The starting design is a 67-residue helical minibinder set against a WG repeat-containing protein from Campylobacter. Its third helix lies across target Y84, W86, Y118 and W120, and its fourth runs past target W135, Y152, H154 and R162. All structures and binding outcomes here are computed predictions, not laboratory measurements.

Target: LFDINGNILKKIAGKIYHLNDDLYGLCCTKAKCGLIDKQGNLVLEAKYDNIYDFSEGLARVELNGKWGFVDKQGNLVIEAKYDYAWDFSEGLAGIELNGKCGFIDKQGNLVIEAKYDYIWYFDDGLAKVKLNGKWGFIDKKGNLVIEAKYDYIHNFREGLARVKLNEKWGFIDKQGNLVIEAKYDDVHNFSEGLAIVKLNGKYGFIDKKGNCIIETEYDVVLNLVKGVEYDYMGFADIDENCCYSEILKFGTNLFLLKKGEELKLKKPKLI

Starting design: MDKKFKEQLLNAKSSKEAEKIIKEYIKKLGRPLKLSERFLQNEWVKKSKMSDNQKDKAYIWIYELGQ

This is the structural model for those sequences.
């Protein structure tokens, strides 16, 4: 560390990595990590195998394959005893113990019992969980707000979450209502009130009520950014051995293509 | 975890690429991934350069890995 004149303030032996505005991880040559502040003062001596970024005032530490948490003052707030730990989000952290997942609070109290096969972070008061091979959502008290009955479930975007049931995709709301029936071969997240859907190998768009805004008639959807090189966003696979007879511009950057012998351009649709 | 493997996964541009990287790592490792290793890989996918849709596909594949 150096002052504004380039004078050495402290010699530091080891590798330094930034954790937040005021704290740095310091990993010594003996493969143990501690914490220093921005003035080079030792906050936590080097004794952990890893120290991770701070989230909500706590940082994960790893020691001998077990996970715990330290605060910004270097105190071990939660003993290193879990087989895995996630960062704190919305006041709770996921933990894994003996192959089952649950959640703890910032004091280390087990708020949600370790009984789930898989968990994810809390986001807007809900966390997706896997129980008995199916996905659902719990609240911060551990109540199943959305029953564990889906083959897959994604996080909510714009108030709806993609769900897979019997090899088809649909959407649920945060109350668990199946707003859009599970009938599509594939769906994308809602963005600006619209979602790309695939049915019988063709692409189209729906709104949040499930109304078809663009019928599932198109073979390819492209996202092209004006003033930048063509950027294929992976909405569909382009078959470079095909001609495309129809191009529909949709909004600012989206183009829908139909296979055919001759290229045609349609007027943009507006929503 | 292997620093090279971590860097490859952080720089993956699609779920298919991430899948290939993980399969190659499992082959070198000579055993199935532990649950904690799958959780760490999901963390790296979250921090990767992939689009949100590609990240979501990778999360699903990693959750099913070793099941």
């Amino acid at each position: 560390l150096f002052d504004i004149n380039g004078n050495i303030l402290k010699k530091i032996a080891g590798k330094i990595y930034h954790l937040n505005d005021d704290l740095y991880g310091l990993c010594c040559t003996k493969a143990k990590c501690g914490l220093i502040d921005k003035q080079g003062n030792l906050v936590l001596e080097a004794k952990y195998d890893n120290i991770y970024d701070f989230s909500e005032g706590l940082a994960r530490v790893e020691l001998n394959g077990k996970w715990g948490f330290v605060d910004k003052q270097g105190n071990l707030v939660i003993e290193a005893k879990y087989d895995y730990a996630w960062d704190f989000s919305e006041g709770l952290a996921g933990i894994e113990l003996n192959g089952k997942c649950g959640f703890i609070d910032k004091q280390g109290n087990l708020v949600i019992e370790a009984k789930y096969d898989y968990i994810w972070y809390f986001d807007d008061g809900l966390a997706k969980v896997k129980l008995n091979g199916k996905w659902g959502f719990i609240d911060k008290k551990g109540n199943l707000v959305i029953e564990a009955k889906y083959d897959y479930i994604h996080n909510f975007r714009e108030g709806l979450a993609r769900v897979k049931l019997n090899e088809k995709w649909g959407f649920i709301d945060k109350q668990g209502n199946l707003v859009i029936e599970a009938k599509y071969d594939d769906v994308h997240n809602f963005s600006e009130g619209l979602a790309i859907v695939k049915l019988n190998g063709k692409y189209g768009f729906i709104d949040k009520k499930g109304n078809c805004i663009i019928e599932t008639e198109y073979d390819v959807v492209l996202n092209l950014v004006k003033g930048v090189e063509y950027d294929y966003m992976g909405f569909a696979d382009i078959d470079e051995n095909c001609c495309y007879s129809e191009i529909l511009k949709f909004g600012t950057n989206l183009f829908l293509l139909k296979k055919g012998e001759e290229l045609k351009l349609k007027k943009p649709k507006l929503i | 975890m292997d620093k090279k493997f971590k860097e490859q996964l952080l720089n993956a541009k699609s779920s298919k690429e991430a899948e290939k990287i993980i399969k190659e790592y499992i082959k070198k490792l000579g055993r199935p991934l532990k649950l904690s290793e799958r959780f760490l890989q999901n963390e790296w996918v979250k921090k990767s350069k992939m689009s949100d849709n590609q990240k979501d596909k990778a999360y699903i594949w990693i959750y099913e890995l070793g099941q």

Each round mutates the working design, the best binder so far, and is compared with it.

## Round 1: positions 35, 53 and 64

L35 in helix 3 touches target E96, G99 and Y118. In helix 4, N53 hydrogen-bonds to target R162 and rests on H188, while E64 has no stable partner. What does L35F+N53W+E64I do?

Result: Predicted binding is greatly reduced, and the binder cannot be placed reliably. The large rings may crowd the interface, though no mutation is tested alone.

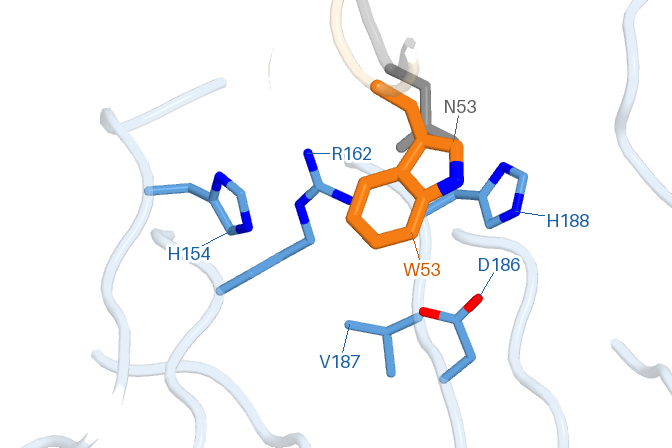
N53W, overlaid on the earlier pose near target H154, R162 and H188, with the old side chain gray, the new one orange and target residues blue. These views use one predicted model apiece and draw its polar contacts as dashes; only those that persist from model to model count as bonds in the text.

## Round 2: positions 46 and 60

K46 in helix 3 leans on target Y121, and I60 in helix 4 on target Y152 and H154. How does K46H+I60Y fare?

Result: Predicted affinity is higher, and both mutations enter the working design. H46 hydrogen-bonds to target Y121. Y60 keeps the isoleucine's partners, reaches target W169 and hydrogen-bonds to target K164. A ring with a polar tip seems to suit this aromatic patch, although either mutation could supply the gain.

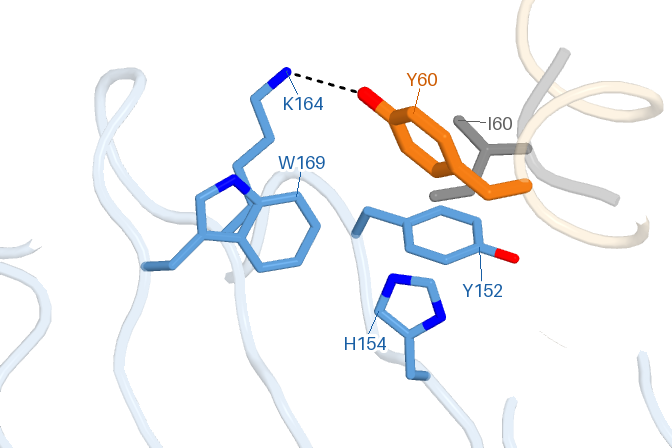
I60Y beside target Y152, H154, K164 and W169.

## Round 3: position 56

D56 in helix 4 forms a salt bridge with target R157 and hydrogen bonds with N155 and N189. What happens with the uncharged D56N?

Result: The modelled interaction gets weaker. N56 loses all three links and lies against target H154 instead. Asparagine is about the size of aspartate, so the negative charge probably matters beside the target's arginines.

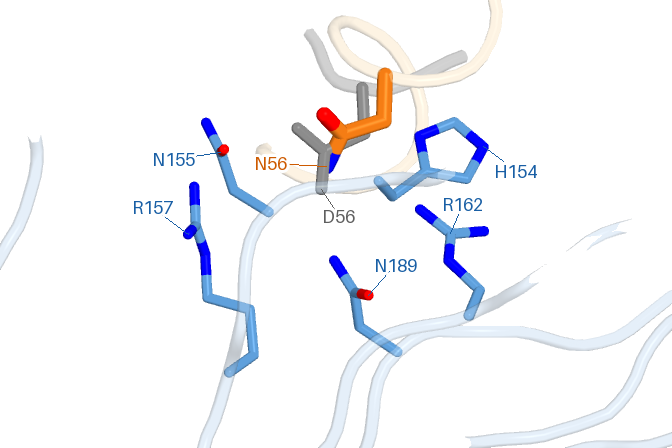
D56N among target H154, N155, R157 and N189.

## Round 4: positions 35, 43 and 60

L35 touches target E96 and Y118. E43, in helix 3, pairs with target R60 and hydrogen-bonds to Y84. The binder's Y60 sits on the target's aromatic patch by K164. What follows from L35P+E43D+Y60K?

Result: The combination is expected to hurt. P35 has no lasting contact, and D43 keeps the salt bridge but swaps target Y84 for Y121. K60 still packs on the patch but brings a positive charge near target K164, a plausible source of repulsion.

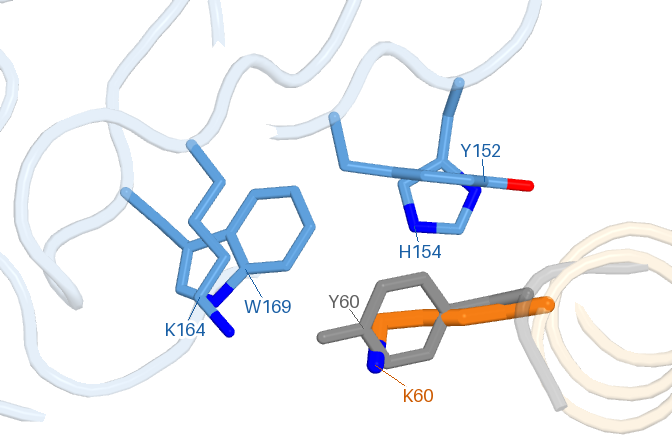
Y60K with target Y152, H154, K164 and W169.

## Round 5: position 42

N42 in helix 3 hydrogen-bonds to target Y118 and lies against W120. What does the longer amide of N42Q change?

Result: Predicted binding is essentially unchanged, and N42 stays. Q42 keeps both contacts and adds packing against target Y118, while the binder's R38 loses touch with that ring. The two effects may cancel.

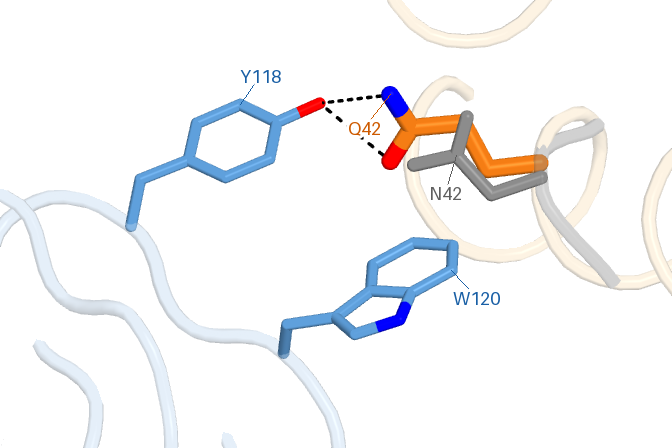
N42Q next to target Y118 and W120.

## Round 6: positions 14, 53 and 56

S14, in a binder loop, grazes target D231. N53 now hydrogen-bonds to target N189, as does D56, which also binds N155 and R157. What about S14A+N53P+D56I?

Result: Predicted affinity is far lower, with no dependable binding position. Proline may distort helix 4, and isoleucine cannot replace the aspartate's polar links.

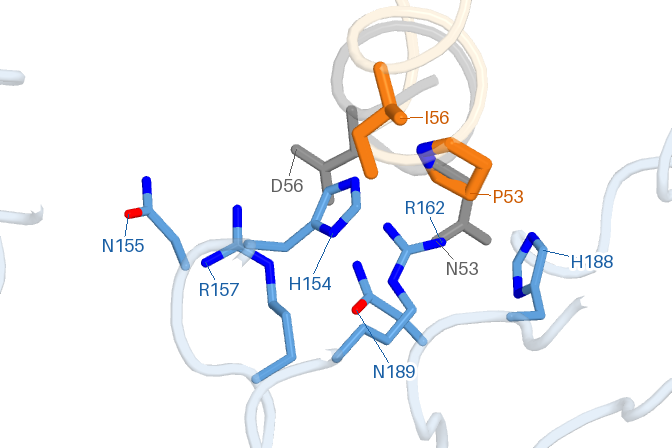
N53P and D56I near target N155, R157, H188 and N189.

## Round 7: positions 1, 53 and 59

M1, at the binder's tip, has no regular partner. N53 hydrogen-bonds to target N189, and Y59 in helix 4 rests on target W120. How does M1F+N53L+Y59I compare?

Result: Predicted binding is improved, and all three are carried forward. F1 meets target N50 and Y52, L53 lies against H188, and I59 keeps the contact with W120. Elsewhere, the binder's N42 loses its hydrogen bond to target Y118. Added nonpolar packing may explain the gain, which cannot be assigned to one mutation.

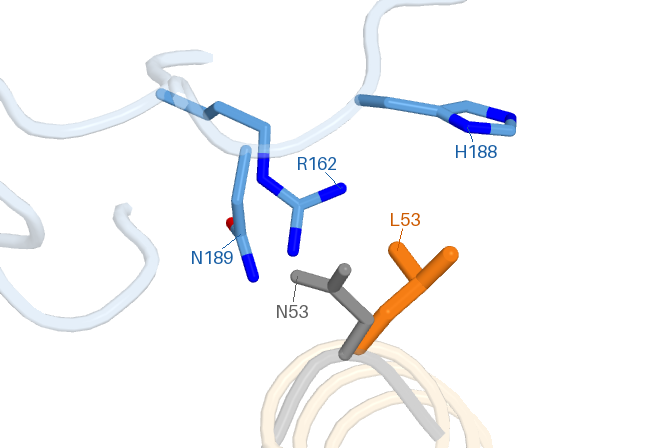
N53L beside target R162, H188 and N189.

## Round 8: positions 1, 40 and 43

F1 touches target N50 and Y52, and L40 in helix 3 touches target Y52 and Y84. E43 pairs with target R60 and hydrogen-bonds to Y84 and Y121. What does F1Y+L40V+E43D do?

Result: The set is computed to be very unfavorable, and the binder's placement becomes uncertain. The shorter side chains at 40 and 43 may fit poorly around target Y84.

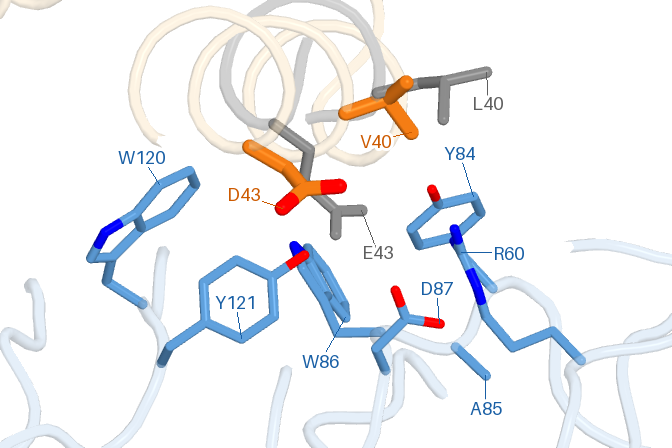
L40V and E43D near target R60, Y84, W86 and Y121.

## Round 9: positions 40, 43 and 63

L40 and E43 both contact target Y84, with E43 also bridging to R60. Y63 in helix 4 packs among target Y118, W135 and Y152 and hydrogen-bonds to K130 and W135. What comes of L40E+E43K+Y63F?

Result: The modelled interaction gets much weaker, and no trustworthy complex emerges. Each mutation is suspect: E40 puts a charge against aromatic rings, K43 could repel target R60, and F63 lacks the hydrogen-bonding hydroxyl.

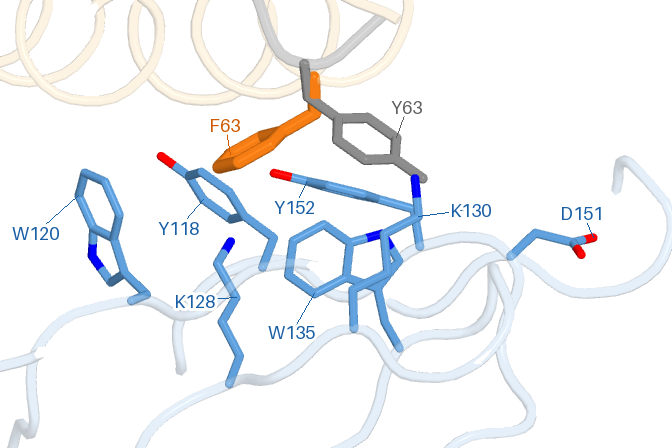
Y63F among target Y118, K130, W135 and Y152.

## Round 10: position 35

L35 now touches only target Y118. What is the effect of L35V?

Result: Predicted binding is sharply reduced, leaving the binding position unresolved. One contact hardly explains so large a drop. Valine's shorter reach and poorer fit in helices might contribute.

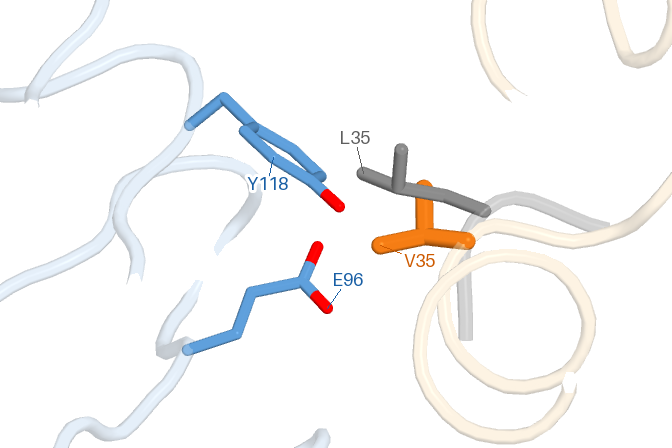
L35V near target E96 and Y118.

## Round 11: positions 40 and 43

L40 lies against target Y52 and Y84, and E43 links to target R60, Y84 and Y121. How do the two rings of L40Y+E43F fare?

Result: The pair is expected to hurt badly, and no convincing arrangement is found. Phenylalanine cannot make the glutamate's salt bridge or hydrogen bonds, and the added bulk may not fit.

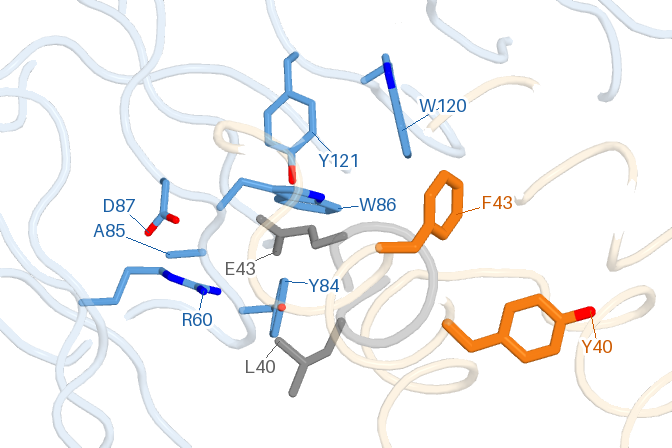
L40Y and E43F by target R60, Y84, W86 and Y121.

## Round 12: positions 40, 56 and 63

L40 touches target Y52 and Y84, D56 now pairs with target R157 and R162, and Y63 hydrogen-bonds to target K130 and W135. What does L40F+D56Q+Y63W bring?

Result: Predicted affinity is much lower. F40 keeps the leucine's packing, but Q56 trades both salt bridges for a hydrogen bond to target R162. W63 rests on target Y118 and W135 without the tyrosine's hydrogen bonds. The lost polar links are a likely cause.

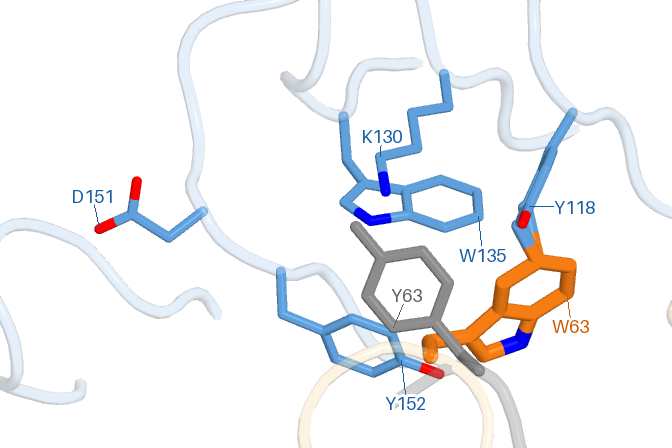
Y63W beside target Y118, K130, W135 and Y152.

## Round 13: positions 42 and 52

N42 rests on target W120, and the binder's D52, in helix 4, forms a salt bridge with target R157. What happens with N42K+D52Y?

Result: Predicted binding falls steeply, and the model cannot settle on a placement. Tyrosine removes the charge pairing with target R157, which may be responsible, though the lysine could also be at fault.

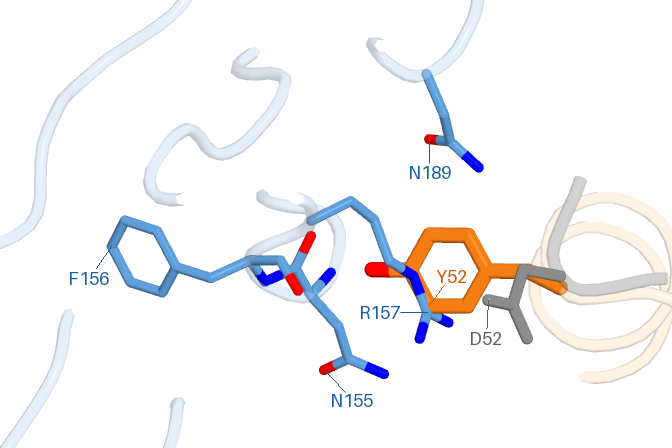
D52Y, overlaid on the earlier pose near target N155, R157 and N189.

## Round 14: positions 39 and 43

F39 in helix 3 nestles among target Y84, W86, E96 and Y118, a turn away from E43 and its bridge to target R60. How does F39K+E43Q compare?

Result: This pair is computed to be strongly unfavorable, with no reliable complex. Lysine is probably a poor substitute for a ring in this largely aromatic site, and glutamine cannot form the salt bridge.

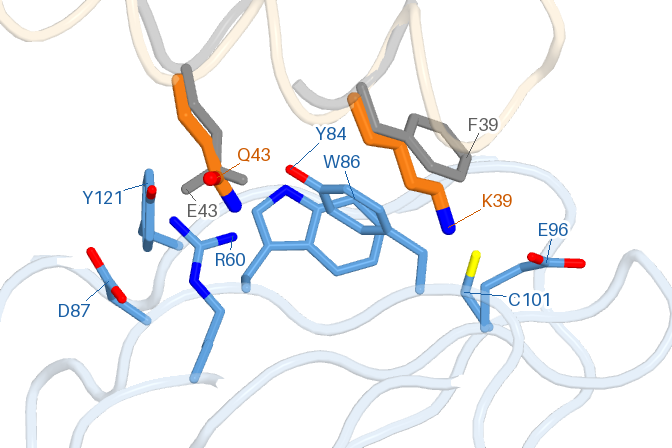
F39K and E43Q, overlaid on the earlier pose by target R60, Y84, W86 and E96.

## Round 15: positions 1, 16 and 39

F1 touches target N50 and Y52, K16 in helix 2 has no consistent partner, and F39 sits among the target's rings by E96. What about F1Y+K16S+F39D?

Result: The modelled interaction gets far weaker, and where the binder sits is unclear. F39D is the likeliest cause, since it removes a ring and would put a negative charge near target E96.

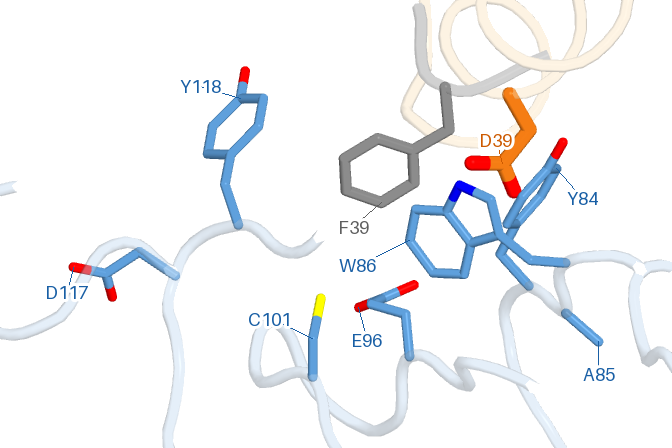
F39D, overlaid on the earlier pose among target Y84, W86, E96 and Y118.

## Round 16: positions 60 and 63

The binder's Y60 and Y63 flank target Y152 and hydrogen-bond to target K164 and K130, respectively. What does Y60D+Y63L do?

Result: Predicted binding is reduced, and the binder shifts. D60 touches only target Y152, and L63 only target Y118. The smaller side chains apparently cannot cover this surface or reach the lysines.

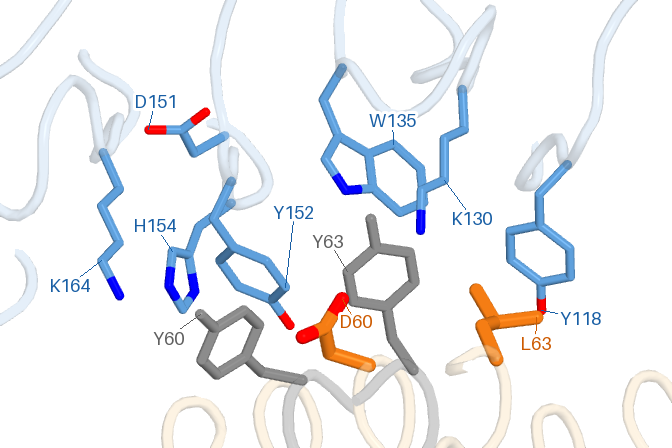
Y60D and Y63L near target Y118, K130, Y152 and K164.

## Round 17: position 42

N42 now only packs against target W120. How does N42Q fare in this working design?

Result: The mutation is expected to help, and it is kept. Q42 still touches target W120, and also packs against Y118 and hydrogen-bonds to it. In round 5 asparagine already made that bond, so the longer side chain probably helps here by restoring it.

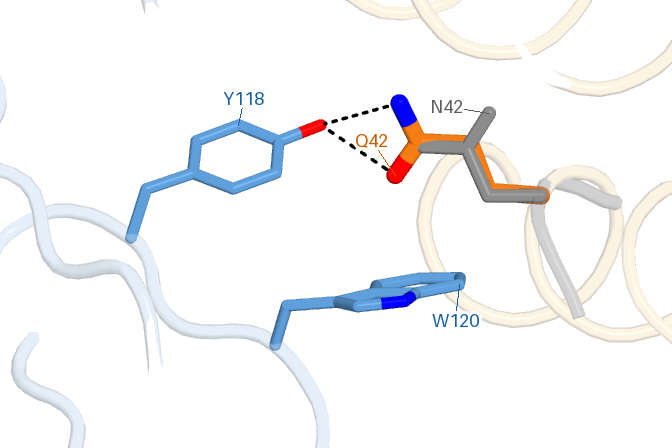
N42Q with target Y118 and W120.

## What this target wants

The best design carries M1F+N42Q+K46H+N53L+Y59I+I60Y. Its interface is modelled with confidence, and its predicted binding is much stronger than that of the start.

Final design: FDKKFKEQLLNAKSSKEAEKIIKEYIKKLGRPLKLSERFLQQEWVHKSKMSDLQKDKAIYWIYELGQ

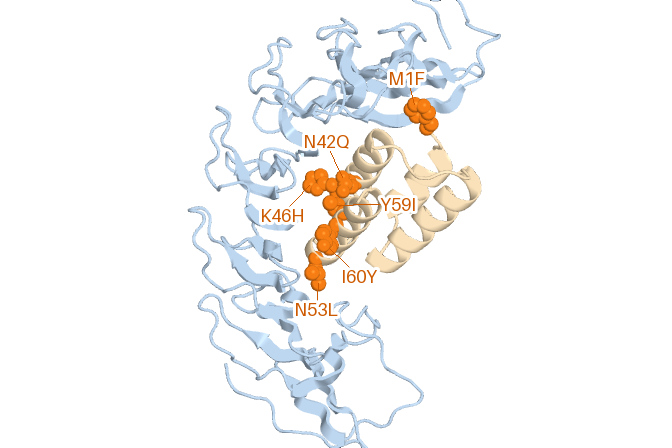
The final complex, with the target pale blue, the binder pale orange and the side chains that differ from the start as orange spheres.

The predictions favor two helices that cover the target's aromatic side chains and pair with the charges around them. On helix 3, that means leucine at 35 and 40, phenylalanine at 39 among target Y84, W86 and Y118, glutamine at 42 reaching Y118, and glutamate at 43 facing R60. On helix 4, they favor aspartates at 52 and 56 by target R157 and R162, and tyrosines at 60 and 63 that pack on rings while hydrogen-bonding to target K164 and K130. The binder's F1, H46, L53 and I59 add packing, though each arrived with other mutations.

The clearest things to avoid, each tested alone, are valine at 35 and neutralizing D56 to asparagine. Combined mutations also argue, less directly, against charge at 39 or 40, proline in either contact helix, and replacing the binder's E43, D52 or either of those tyrosines.